# Shaping a minibinder for a YGGT family membrane protein

How does a small protein grip a surface made mostly of hydrocarbon? That was the problem posed by our target, a YGGT family membrane protein from Prochlorococcus marinus. Its site offered leucines, isoleucines and aromatic rings but few polar groups, and such greasy surfaces are recognized largely by shape.

Target sequence: MTPNLIKILPIIHFSTSFLLGAWSLAFLMRIILTWYPQINLKNGFWLLFYLPTEIFLTITKKIVGPIGGVDITPVIWFGLISLSRELLVGPQGIISQMLLKQAMQG

Starting binder, a 94-residue minibinder with three helices at the interface: PYAGIIAHAIAFLAFLLAPKKIRDRIKEFKEELEEDGDDDDDEEDEEALAEFKREAAVEIKLLITEFLTFNLAHDNPGLAPYIYNILHPIFFPP

In silico complex, binder last:
Amino acid sequence: MTPNLIKILPIIHFSTSFLLGAWSLAFLMRIILTWYPQINLKNGFWLLFYLPTEIFLTITKKIVGPIGGVDITPVIWFGLISLSRELLVGPQGIISQMLLKQAMQG
Amino acid sequence: PYAGIIAHAIAFLAFLLAPKKIRDRIKEFKEELEEDGDDDDDEEDEEALAEFKREAAVEIKLLITEFLTFNLAHDNPGLAPYIYNILHPIFFPP
Repeated sequence: MTPNLIKILPIIHFSTSFLLGAWSLAFLMRIILTWYPQINLKNGFWLLFYLPTEIFLTITKKIVGPIGGVDITPVIWFGLISLSRELLVGPQGIISQMLLKQAMQG
Repeated sequence: PYAGIIAHAIAFLAFLLAPKKIRDRIKEFKEELEEDGDDDDDEEDEEALAEFKREAAVEIKLLITEFLTFNLAHDNPGLAPYIYNILHPIFFPP
């Protein structure tokens, strides 16, 4: 029934924003680790940031090589996720517009 | 109404183009060294290329810092005045 849809859309908006934010934070931490190799990435706490990012970084490293010894692959993914987050849950995002339309029609 | 999204996309595209330009400059410098160098100058050519790459690394680090500052300021407007001061020492320690 329509009341369930009304409840689900705000949850989707918040969940998408949180998940994309956490994912972009993981790539941000990978950028910092690129500059500070003394930090052990396989230590338990850092493993949380390693798992969601390693697959994407490995694939991208095959396509985009480093520049002057600097790995830009985490920066590329951070930018993509940040742009995707704005497109979906930003002020003019798709999910934000759907939520606005639903509220105005109610 | 879509100014924020357009600005974000432009910043991302600008970041993609700048590393390409730096990579092309390194390639051109390497080709110039190979044309001018002979066998007895190979170690000097390797040192010159390594130094050029180190200078390029500083440029790309600055681009990354500016790009991250823009993205974080865009996502967190209340923190925008402080983001650069937080990021700069992390990437460029004294």

Every structure and binding outcome here was predicted by computer, and none was measured in an experiment.

## The hydrophobic face

We begin with L16F, L68F and F91M, which together hurt predicted binding. Binder L16 had rested on target I76, binder L68 on target L28, I31 and F78, and binder F91 on target I31 and W35. The new rings may have been too bulky, but without a reliable pose the cause stayed open. The starting design remained the running best.

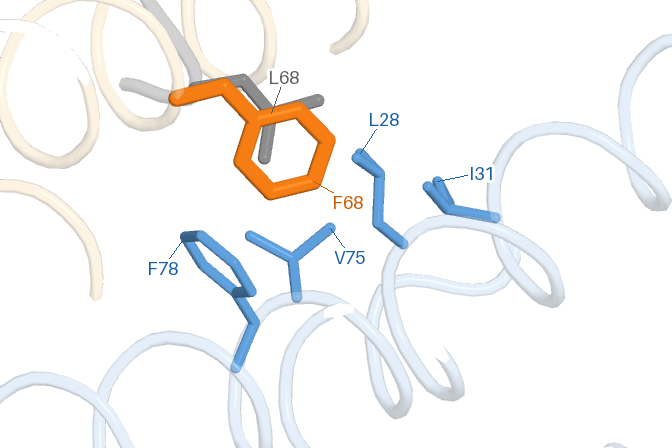
L68F is shown near target L28, I31, V75 and F78, with the old side chain gray, the new one orange and target residues blue. Only one of the repeated predictions is pictured each time, with dashes for its possible hydrogen bonds; a bond that most other predictions lack is treated as absent in the text.

With P1S, P19A and I90L in place, the binder was predicted to outperform the running best, and all three were kept. The new serine made a backbone hydrogen bond to target Q92, while the alanine loosened contact with target I67 and I72. In helix 3, leucine preserved the packing on target I32 and the backbone hydrogen bond to target Y36, and also reached target W35. Any of these could have contributed.

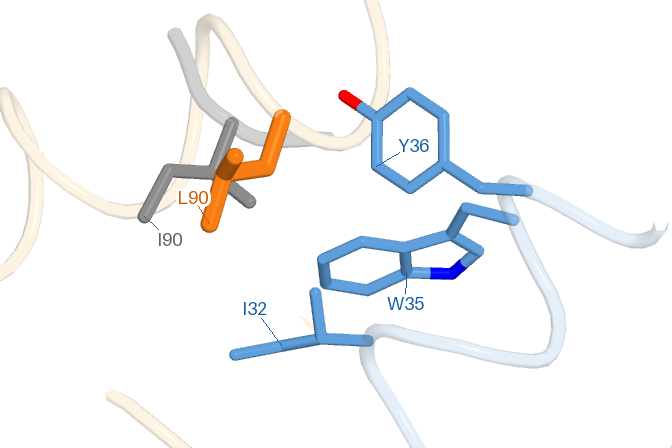
I90L is shown with target I32, W35 and Y36.

The computed effect of F15L, I64L, L68K and L72F was much weaker binding, so we move on without them. The original residues had covered target L28, I31, I72, V75 and F78, and the variant found no convincing pose. Lysine was the natural suspect, since burying a charge among hydrocarbons is costly, though it was not tested alone.

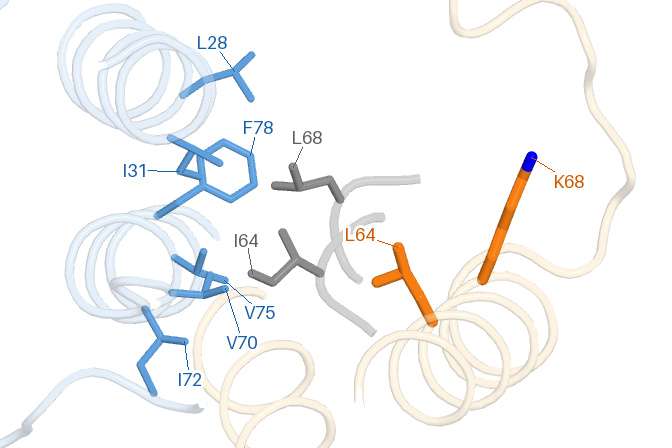
L68K and I64L, laid onto the earlier design's pose, are shown with target L28, I31, V70, I72, V75 and F78.

The lone F91A substitution greatly enhanced predicted affinity and joined the running best. Alanine still packed on target W35, as phenylalanine had, and binder K61 regained contact with that tryptophan, although a hydrogen bond from binder R23 and some packing by binder L90 were lost. Perhaps the large ring had crowded the tryptophan, where a methyl group was enough.

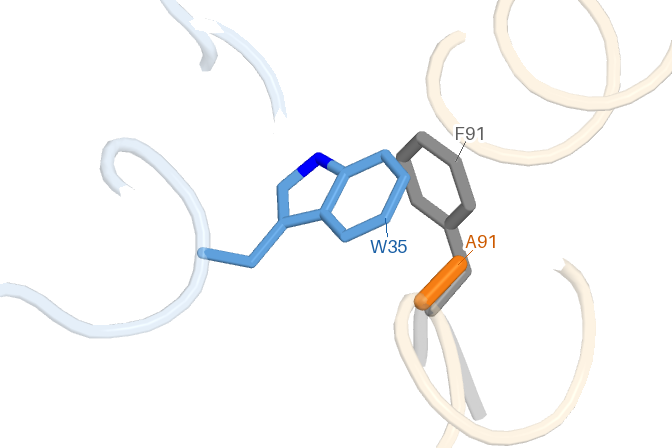
F91A is shown beside target W35.

## Helix 1 and the loop around target I67

The design carrying A9L, A19V, R23P and I26Y performed worse than the running best in prediction and was dropped. Leucine improved contact with target L83, and valine with target I67 and I72. Proline still touched target I67, while tyrosine found no lasting partner. Why would added packing not pay? Possibly because proline, lacking a backbone NH, disturbed helix 1.

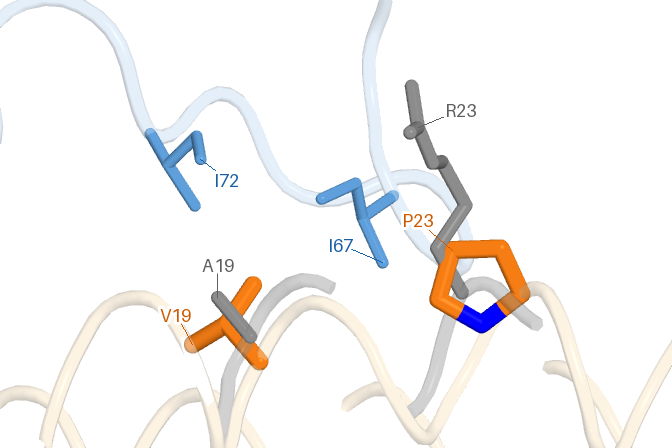
A19V and R23P are shown with target I67 and I72.

Next came I22T, D36A and E47K, which left the modelled binder about as sticky as before and were not adopted. Threonine, branched like isoleucine, kept the contact with target I67. Binder positions 36 and 47 made no steady contact with either side chain.

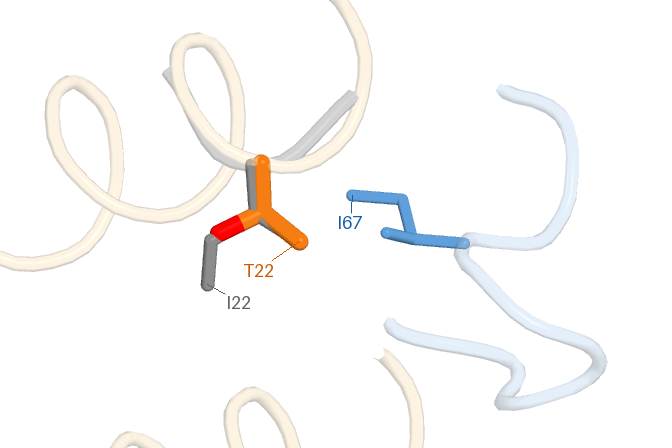
I22T is shown against target I67.

I22T was evaluated again with K20A, E46K and H74F, and this combination helped predicted binding, becoming the running best. Threonine again met target I67, binder positions 20 and 46 stayed off the target, and position 74 lost its faint contact with target E86. Binder H8 regained packing on target L83, but the contacts offered no clear explanation.

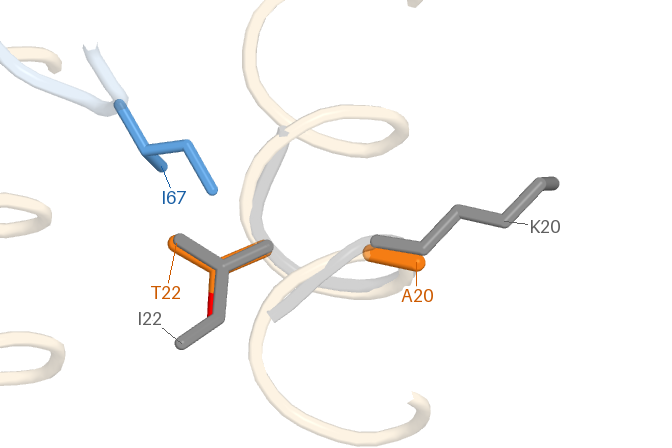
I22T and K20A are shown with target I67.

With R23K alone, the binder was predicted to roughly match the running best, so arginine stayed. Both residues packed on target I67, presumably because each carries its charge at the end of a long hydrocarbon stem.

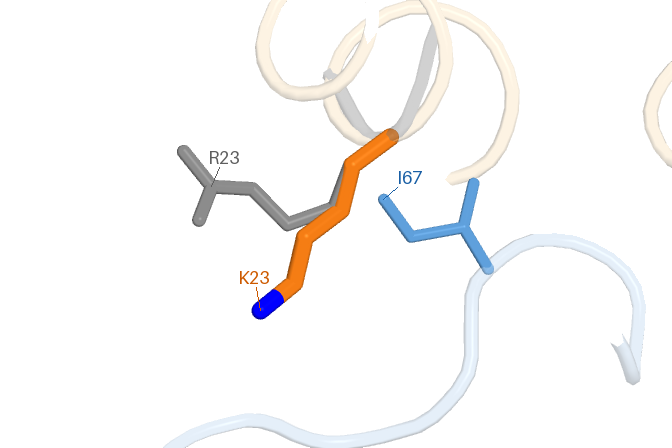
R23K is shown beside target I67.

## The central helices and the patch at target W35

The expected effect of F67L, L87F and L90A was far weaker binding, and the design was discarded. Binder F67 had lain over target V75 and G79, where the absence of a glycine side chain leaves room for a ring; leucine only grazed the valine. The new binder F87 merely brushed target L28. Alanine at binder position 90 lost the packing on target I32 and W35 and the hydrogen bond to target Y36.

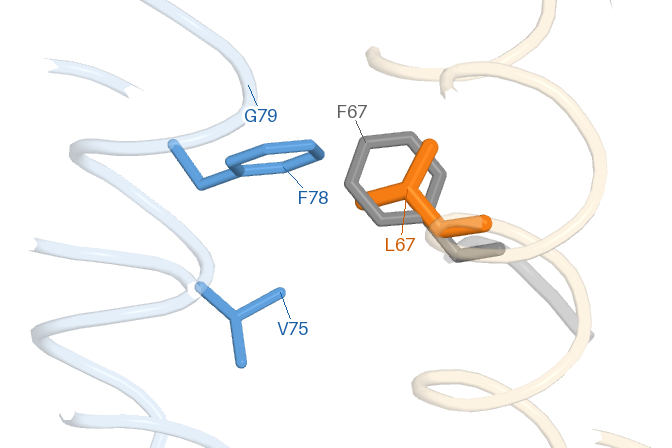
F67L is shown with target V75, F78 and G79.

Together, I60L, T65S and L90Q sharply reduced predicted affinity and were also rejected. Leucine added target I72 to the existing contacts with target I67 and V70, and serine, like threonine, scarcely reached target W35. Glutamine, however, lost all steady contact, suggesting that a polar amide suited this greasy patch poorly.

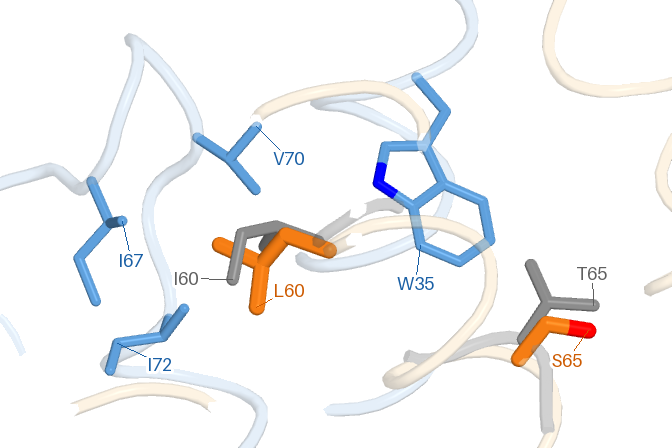
I60L and T65S are shown with target W35, I67, V70 and I72.

The form with F12L, A57S and L90Y was computed to perform far worse than the running best, which stood. Binder position 12 kept target G79 and L80 but lost target I76, while position 57 stayed marginal. Tyrosine retained target W35 and the backbone hydrogen bond to target Y36, but let go of target I32. Keeping that bond was evidently not enough to rescue the combination.

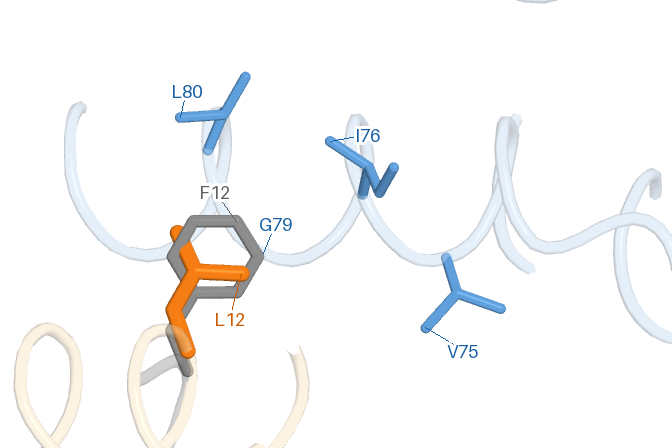
F12L is shown with target V75, I76, G79 and L80.

Y2G, D36A and L68I made the modelled binder stickier, and all were carried forward. Glycine gave up most of the contact with target Q92, which binder I5 took up, and binder position 36 remained off the interface. Isoleucine held target L28 and I31 but released target F78, which binder F67 now covered. Binder A9 also settled onto target L83, so the gain may have come from redistributed packing.

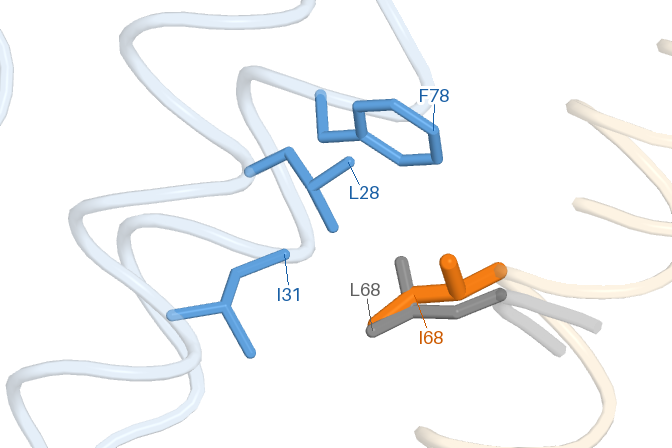
L68I is shown with target L28, I31 and F78.

Testing I60V, F74W and L90A showed that the trio hurt predicted binding, and none was kept. Valine preserved contact with target I67 and V70, and tryptophan made no steady contact. This time alanine touched target W35 and Y36, but lost target I32 and the hydrogen bond. Binder F67 and I68 each lost packing too, which may have added to the cost.

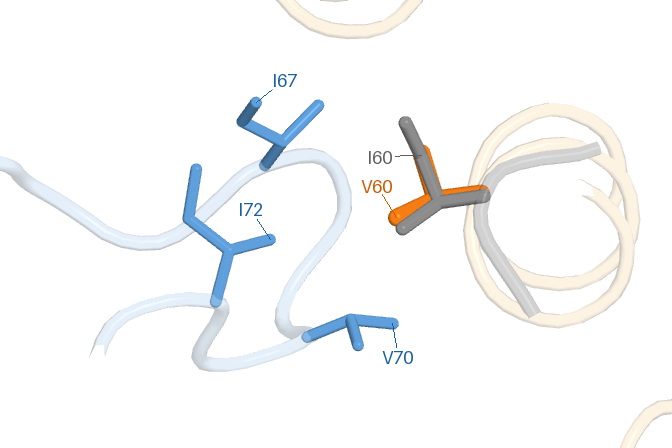
I60V is shown with target I67, V70 and I72.

## The binder's N-terminus and the edges of the site

With G2Y restoring the original tyrosine, the binder was predicted to underperform the running best, so glycine stayed. The ring packed on target Q92 again, but binder A9 lost target L83. This reversal isolated a benefit of glycine over tyrosine, perhaps because flexibility let helix 1 seat better.

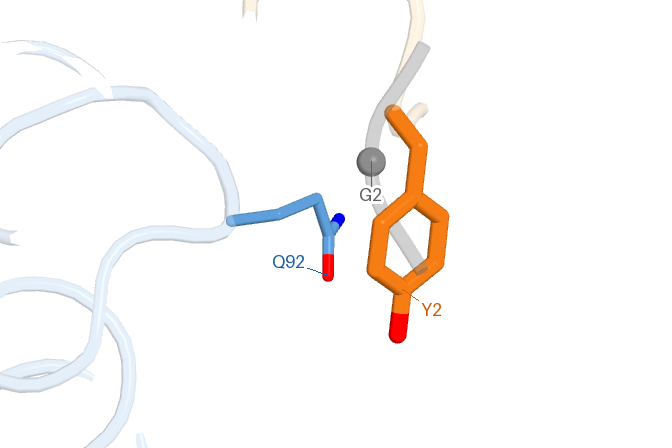
G2Y is shown beside target Q92.

The computed effect of G4I alone was much weaker binding, and it was not retained. Glycine had hardly touched target E86; isoleucine packed against it, while binder F15 lost target I72. A bulky hydrocarbon beside that carboxylate may have hindered its solvation or nudged the helix.

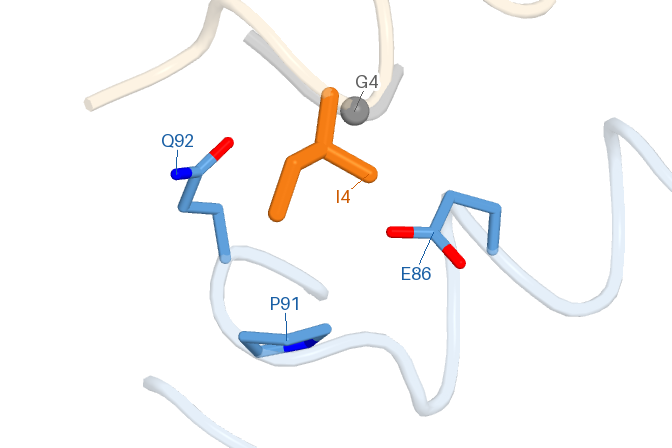
G4I is shown with target E86, P91 and Q92.

G2S, T22A, K53S and T65W greatly reduced predicted affinity and were set aside. Binder positions 2 and 53 stayed marginal, alanine weakened the contact with target I67, and tryptophan lost threonine's slight touch on target W35. Binder A9 and L90 also lost target L83 and I32, respectively, but no single substitution could be blamed.

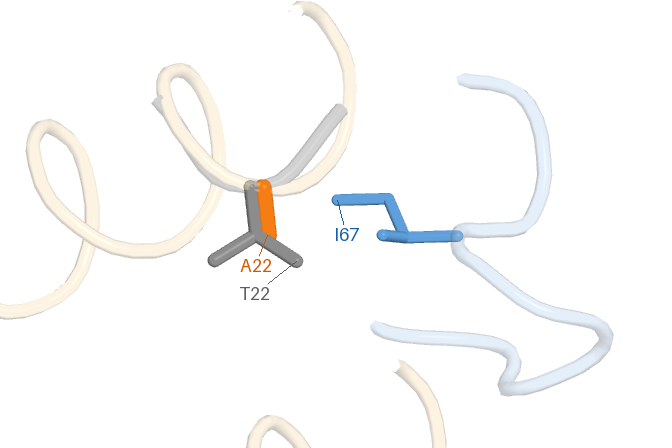
T22A is shown beside target I67.

## What the target wants

The best design overall was the one that introduced Y2G, D36A and L68I, on top of P1S, P19A, I90L, F91A, K20A, I22T, E46K and H74F. It was predicted to bind far better than the start, with a confidently modelled interface.

Final sequence: SGAGIIAHAIAFLAFLLAAAKTRDRIKEFKEELEEAGDDDDDEEDKEALAEFKREAAVEIKLLITEFITFNLAFDNPGLAPYIYNILHPLAFPP

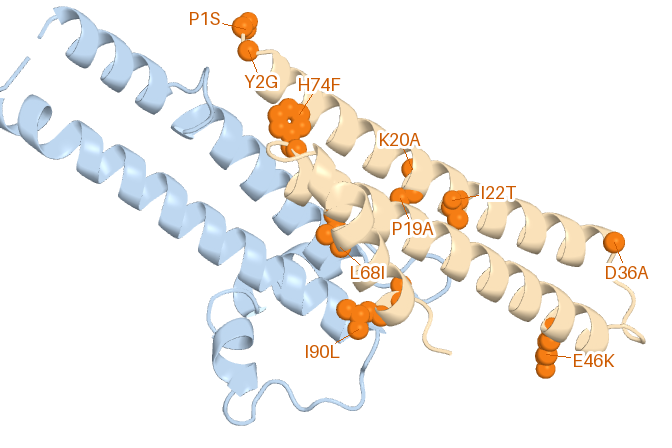
The final complex shows the target in pale blue, the binder in pale orange and side chains differing from the start as orange spheres.

So what did the predictions favor? They favored aromatic rings at binder positions 12, 15 and 67, over the target surface from I72 to L80, and branched hydrocarbons at binder 60, 64 and 68, against target V70, V75 and the L28/I31 pair, respectively. Binder I5, H8 and A9 covered target L83, E86 and L87, while leucine at binder 90 engaged target I32, W35 and Y36. Those preferences rested on contacts and combined substitutions.

The isolated evidence favored small residues: alanine at binder 91, beside target W35, and glycine at binder 2 and 4. Arginine and lysine served about equally at binder 23. The predictions argued against bulk at those small positions and, more tentatively, against charge at binder 68, proline within helix 1 and replacing binder L90. A new contact was no guarantee of stronger predicted binding.